A binder at this site had to cover aliphatic and aromatic side chains while accommodating the carboxylates and backbone groups among them, which are costly to take out of water without a partner. The target was an IrrE N-terminal-like domain-containing protein from Cytophagales, and the binder was a helical miniprotein of 64 residues. All structures and outcomes here were predicted computationally, and none was tested in the laboratory.

Target sequence: MSTNSLSFAFRQRCESIATEQRYLLKKLAFDPLPAIDLANILGAHLQSTEQIGIDVDALNELMGAQNWSAMLFGANPPMIIYRPDHSLARLESDLMHELAHILLKHPYGRYDPATGKISKNSQHEHEADYLGSCLQIPRRGMQWAAQLGLTIDQTALHFCASTQMVEWRSRMTGIRLL

Starting binder sequence: SEAEKEPIKTIIAIIFLIMKKAFEKGDKEEYDKYEKKAEELKSQLGEEDDDEIEDIFNHPEKYL

Folding the sequences together gives this model.
Amino acid sequence: MSTNSLSFAFRQRCESIATEQRYLLKKLAFDPLPAIDLANILGAHLQSTEQIGIDVDALNELMGAQNWSAMLFGANPPMIIYRPDHSLARLESDLMHELAHILLKHPYGRYDPATGKISKNSQHEHEADYLGSCLQIPRRGMQWAAQLGLTIDQTALHFCASTQMVEWRSRMTGIRLL
Amino acid sequence: SEAEKEPIKTIIAIIFLIMKKAFEKGDKEEYDKYEKKAEELKSQLGEEDDDEIEDIFNHPEKYL
């Protein structure tokens, strides 16, 4: 299962969701969208591991992973716990992924006693990856960058995203940059 | 208010999972450390929340 299996209709829905969220924040498609601003209008509580006093190593063991920058917990209100020691670009991408779960109304944090880990639905992860990418750089944002003749690097800097994310958006939208 | 209590309960649920793993490993130091953190957070709640905190302890997956 992969993001490549997502229907055209779902991908169009993601672009519409991203546009709607930007509208609520008075952002156009070419504006960078800080994930914290989106979290605030969604009512998500962002807390660092340092703010809540929980060691990253303890969370790593609970997650069964060390490569996360943010994780969604709780449902009403949702809480996103983030690591303050990771890069901003990585944090933005991970925050958008978790906020996408909220927007798609995916079930939250399912600790599985049998495995001792927080379980994840792989289809929901693929969906959140795609919507998160649209939230960072919507299709019309890619069109704007192409019309201005921006490079991949310039576009990544503008949207506060990684060059890998811009390359992914370029492939998924068919919009090529310099 | 209830809005202020829900994030606290979510953090308590996470702490209870950490304590459970510490207990399974026999790591008393880590268990006691996080037990104290949980008690500090519980002190920000009222006695009316005690039944829910016990439910969180027994079924943290319902609260994550």
């Amino acid at each position: 299962m992969s993001t490549n299996s997502l229907s055209f209709a779902f991908r169009q829905r993601c672009e519409s969701i991203a546009t709607e969220q930007r509208y609520l924040l008075k952002k156009l498609a070419f504006d960078p969208l800080p994930a914290i601003d989106l979290a605030n209008i969604l009512g998500a509580h962002l807390q660092s591991t340092e703010q809540i006093g929980i060691d990253v190593d303890a969370l790593n063991e609970l997650m069964g992973a060390q490569n996360w920058s943010a994780m969604l917990f709780g449902a009403n209100p949702p809480m996103i716990i983030y690591r303050p020691d990771h890069s901003l670009a990585r944090l933005e991408s991970d925050l958008m992924h978790e906020l996408a779960h909220i927007l798609l109304k995916h079930p939250y944090g399912r600790y599985d006693p049998a495995t001792g880990k927080i379980s994840k639905n792989s289809q929901h992860e693929h969906e959140a990856d795609y919507l998160g990418s649209c939230l960072q750089i919507p299709r019309r944002g890619m069109q704007w960058a192409a019309q201005l003749g921006l490079t991949i690097d310039q576009t990544a800097l503008h949207f506060c995203a990684s060059t890998q994310m811009v390359e992914w958006r370029s492939r998924m939208t068919g919009i090529r940059l310099l | 208010s209830e809005a202020e209590k829900e994030p606290i309960k979510t953090i308590i649920a996470i702490i209870f999972l950490i304590m459970k793993k510490a207990f399974e490993k026999g790591d008393k130091e880590e268990y006691d450390k996080y037990e104290k953190k949980a008690e500090e957070l519980k002190s920000q709640l009222g006695e009316e929340d005690d039944d829910e905190i016990e439910d969180i302890f027994n079924h943290p997956e319902k609260y994550l």

Round 1 introduced P7I in the binder's first helix, and the variant was predicted to bind better than the starting design. The proline had rested against target H45 and P77; isoleucine kept both and also reached target Q47 and M79. The larger nonpolar side chain probably covered this patch more fully, and removing proline may also have steadied the helix. This variant became the running best.

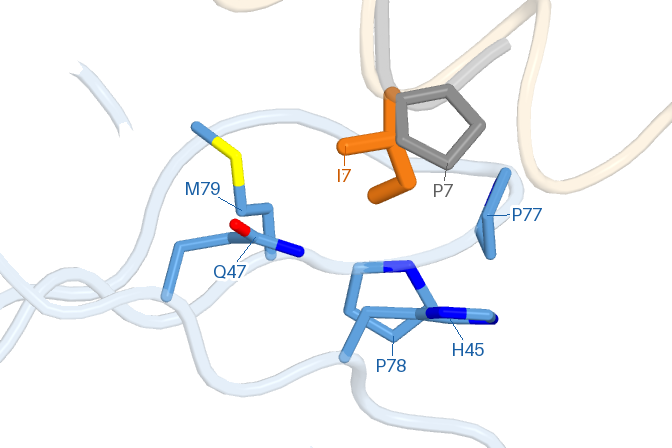
P7I beside target H45, Q47, P77 and M79, with the old side chain in gray, the new one in orange and target residues in blue. These views use one predicted model apiece and draw its polar contacts as dashes; a bond that most other predictions lack is treated as absent in the text.

In round 2, I14Y/L17H was expected to render the binder far less potent than the running best. In the first helix, I14 had contacted target I54 and F73, and L17 had met target L62 and Y111. The variant could not be placed reliably on the target. More polar rings plausibly fitted this hydrophobic surface poorly, although neither change was isolated, and both were discarded.

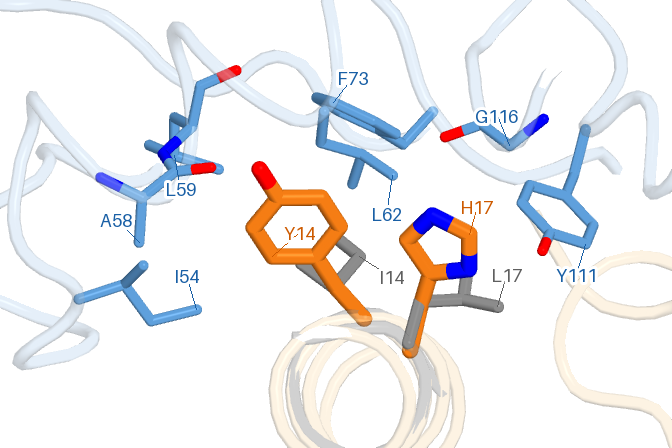
I14Y/L17H laid onto the earlier design's pose, near target I54, L62, F73 and Y111.

Round 3 tested I18T/Y63I: predicted binding went down. Binder I18 had nestled against target I54 and A58, whereas threonine only grazed these and target L62, suggesting that it was too small or too polar. In the binder's terminal loop, I63 brushed target G74, where tyrosine had made no lasting contact. The pair was dropped.

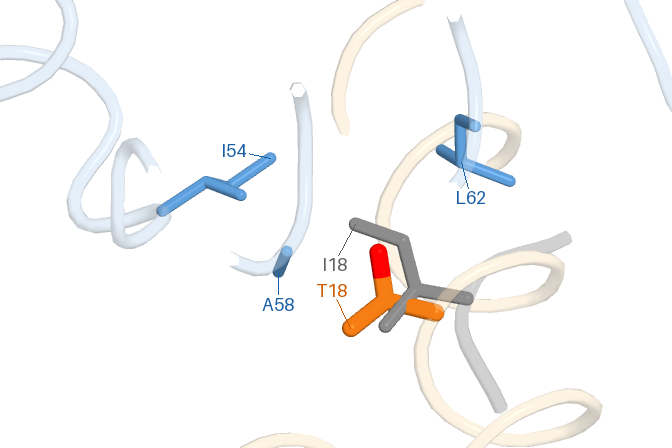
I18T with target I54, A58 and L62.

When I14Q/Y63T was computed against the running best in round 4, the outcome was strongly negative for binding. No dependable binding arrangement emerged, and neither change was kept. Since binder Y63 had no stable target partner, the likelier cause was the polar amide at position 14, where isoleucine had lain against target I54 and F73.

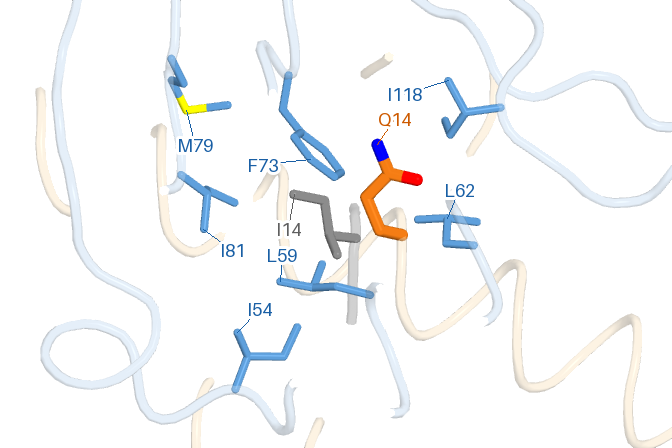
I14Q among target I54, L59, L62, F73, M79 and I81.

For the K20L/Y34I variant of round 5, the modelled interface bound worse. Y34, in the binder's second helix, had leaned on target I54 and hydrogen-bonded to both the backbone and side chain of target D55. Isoleucine retained none of this, and the salt bridge from binder K33 to target D55 also disappeared. K20L removed only a glancing contact with target Y111, so losing the tyrosine probably mattered more. The running best stood.

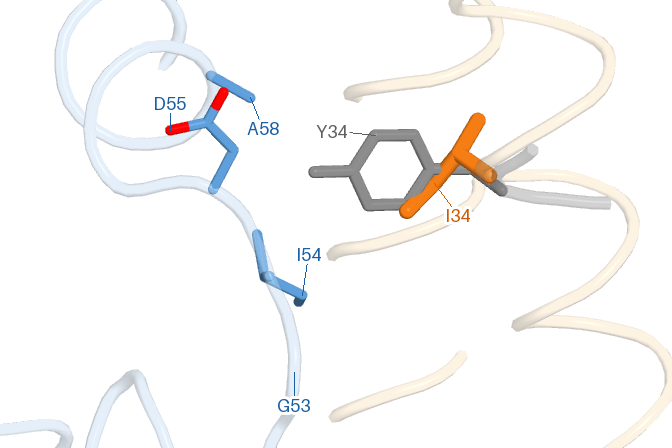
Y34I with target G53, I54, D55 and A58.

In round 6, E6S/I18D was predicted to leave the binder much less potent. Binder E6 had contacted target P77, and I18 had covered target I54 and A58, but the variant's position on the target was uncertain. Burying a carboxylate at position 18 would be costly, an inference consistent with the earlier threonine result. Both changes were set aside.

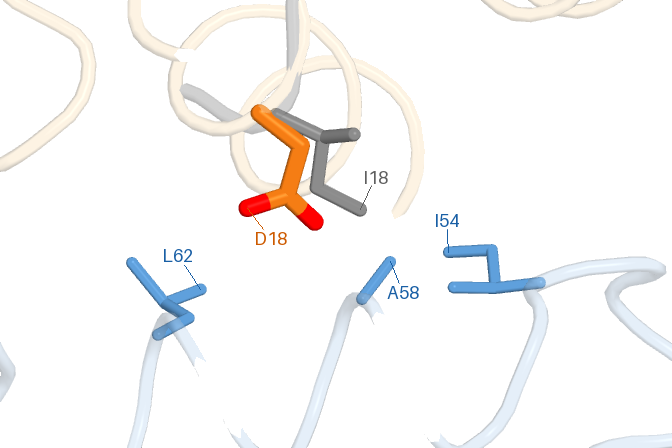
I18D laid onto the earlier design's pose, near target I54, A58 and L62.

Round 7 brought E6D/I14F: computed binding fell. Binder D6 still touched target P77. F14 kept target F73 and gained target L62, M79 and I81, but left target I54, while binder I7 lost target M79. The ring may have disturbed the fit of the helix, suggesting that hydrophobicity alone was insufficient at position 14. Neither change was retained.

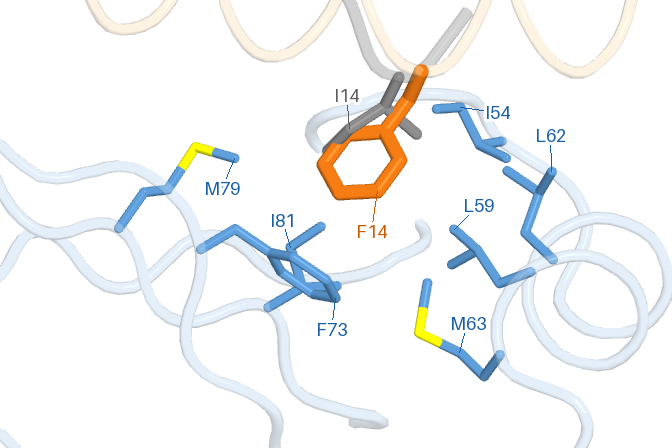
I14F among target I54, L62, F73, M79 and I81.

Round 8 compared E6N/K37R with the running best, and the computed outcome was positive for binding. Binder N6 exchanged glutamate's contact with target P77 for a hydrogen bond to the backbone of target N76, and binder A3 settled against target P77. In the second helix, R37 hydrogen-bonded to the backbone of target I52, whereas lysine had engaged target G53. Better-placed bonds to the target backbone may explain the gain, but neither change could be credited alone. Both were carried forward.

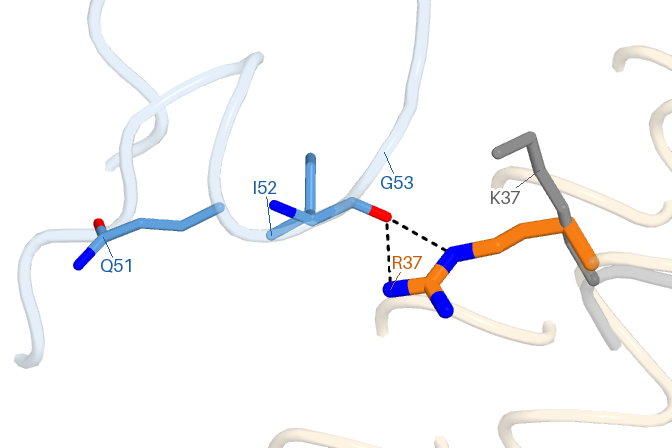
K37R with target Q51, I52 and G53.

For the I14V/K33V variant of round 9, the interface was predicted to bind worse. Binder V14 still met target I54 and F73, though with a smaller side chain, and V33 gave up lysine's salt bridge to target D55. Looser packing, the missing charge pair or both could have been responsible. The variant was not kept.

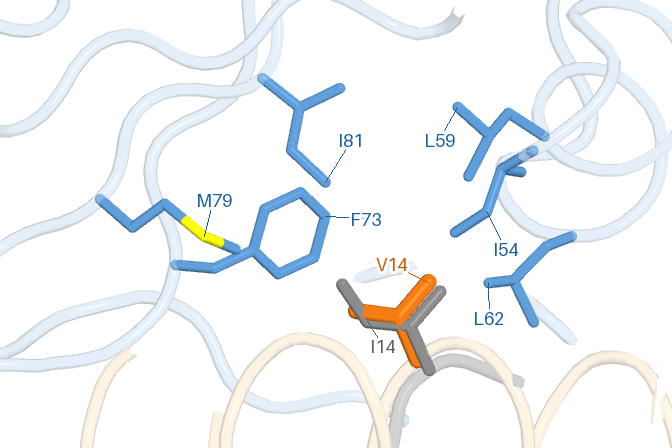
I14V among target I54, L59, L62, F73, M79 and I81.

In round 10, Y34D/L64K was expected to make the binder far less potent. D34 lost tyrosine's packing against target I54 and A58 and its hydrogen bonds to target D55, and binder E30 now sat near that similarly charged aspartate. At the binder's C terminus, leucine had only skimmed target F73, G74, G109 and Y111, whereas K64 lay against target Y111 and I118. Binder R37 also gained a hydrogen bond to the backbone of target Q51. The losses around position 34 apparently outweighed these additions, and the pair was rejected.

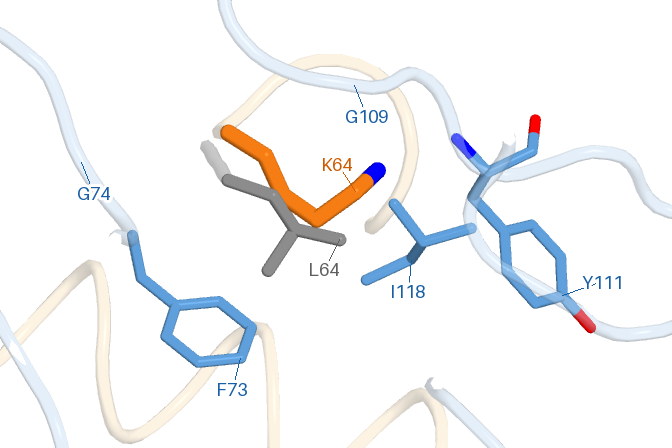
L64K with target F73, G74, G109, Y111 and I118.

Round 11 tried K21R in the first helix: predicted binding stayed about level. Lysine had lain along target E61 and L62. Arginine left the leucine but formed a salt bridge with target E61 and a hydrogen bond to the backbone of target G116. Lost packing and the cost of shedding water may have offset these polar bonds, and K21 remained.

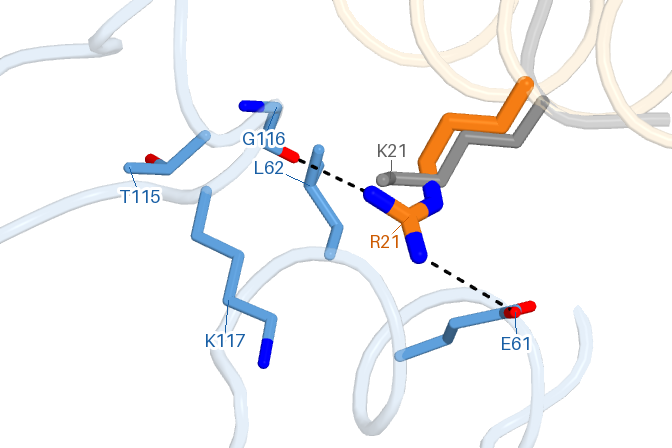
K21R with target E61, L62 and G116.

Computed against the running best in round 12, K21L/L64I was favorable for binding. Binder L21 kept lysine's contacts with target E61 and L62 and added target G116. I64 replaced leucine's light contacts with firm packing against target F73 and I118, and its backbone hydrogen-bonded to that of target G74. Better nonpolar coverage at either position could have contributed, and both changes entered the running best.

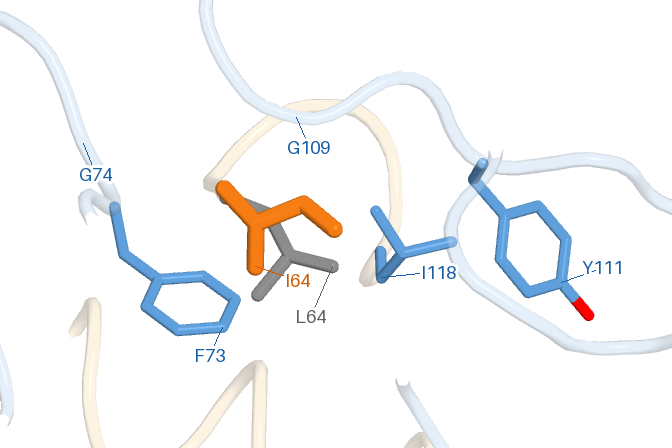
L64I with target F73, G74, G109, Y111 and I118.

For the E30I/K33H variant of round 13, the modelled interface bound about as well as before. In the second helix, I30 removed a negative charge near target E61 without finding a partner, and H33 reduced the salt bridge with target D55 to a faint contact. Packing between binder I18 and target I54, and between binder K25 and target E61, was also lost. Relief of repulsion may have balanced these losses, and the pair was not adopted.

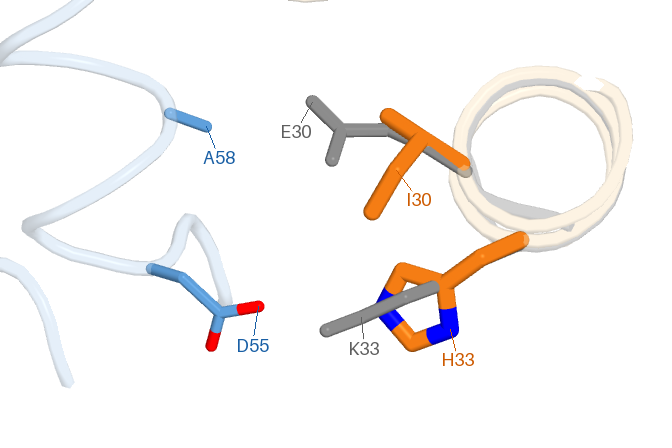
E30I/K33H with target D55 and A58.

In round 14, E2K/E52D was predicted to leave the binder about equally potent. These positions, in the binder's first and third helices, made no persistent target contact before or after, which probably explained the indifference. The running best was unchanged.

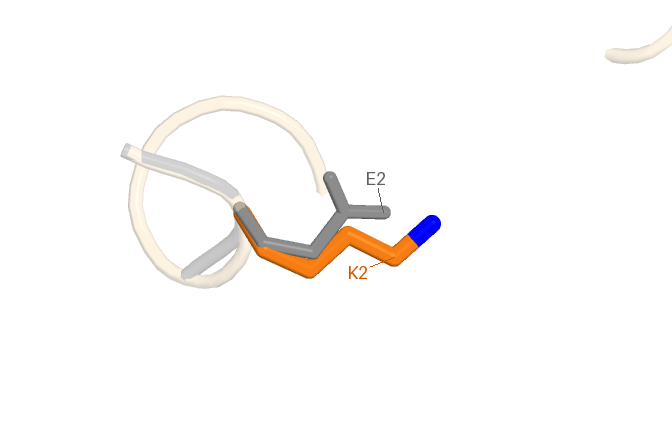
E2K, with no target residue close enough to be drawn.

Round 15 examined E2K alone: computed binding essentially stayed put. Neither glutamate nor lysine engaged the target steadily, and the charge reversal was not carried forward.

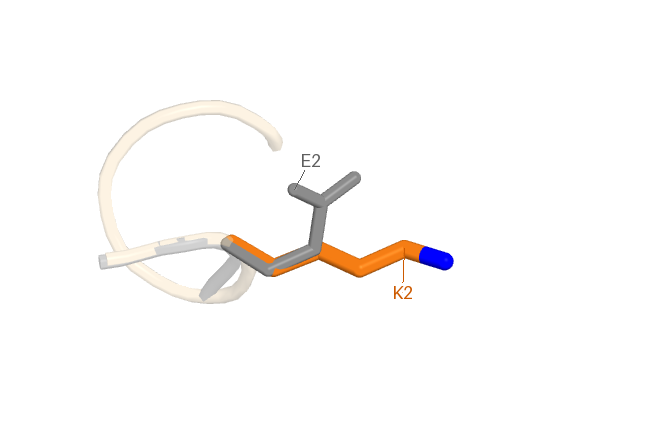
E2K on the binder, with no target residue near enough to show.

The overall best design came from round 12, carried E6N/P7I/K21L/K37R/L64I, and was predicted to bind far better than the start, with a confidently modelled interface.

Final binder sequence: SEAEKNIIKTIIAIIFLIMKLAFEKGDKEEYDKYEKRAEELKSQLGEEDDDEIEDIFNHPEKYI

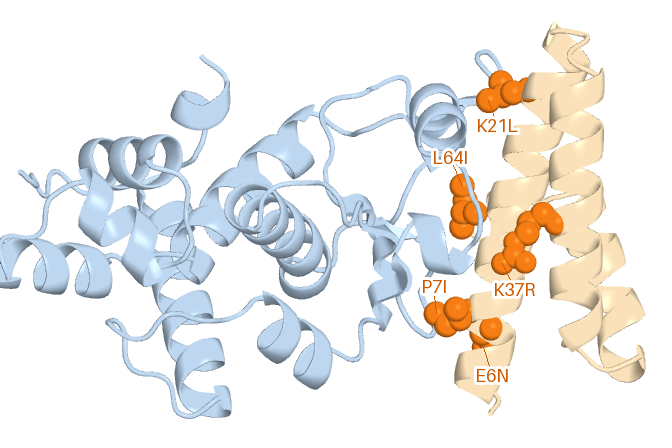
The whole final complex, with the target in pale blue, the binder in pale orange and side chains that differ from the start as orange spheres.

Overall, the predictions favored a largely aliphatic helix face, formed by binder I7, T10, I11, I14, I15, L17, I18 and L21, laid across target I52, I54, A58, L62, F73 and M79. Isoleucine was preferred to proline at binder position 7 and to every alternative tried at 14 and 18, although those alternatives always came with a second change. Around this core, the favored design used Y34 to pack and to hydrogen-bond with target D55, N6 and R37 to reach the target backbone, and I64 to cover target F73 and I118. The predictions argued against aromatic, polar or smaller side chains at binder position 14, polar or charged ones at 18, and loss of the tyrosine at 34, while an added salt bridge at 21 or a charge reversal outside the interface offered no clear benefit.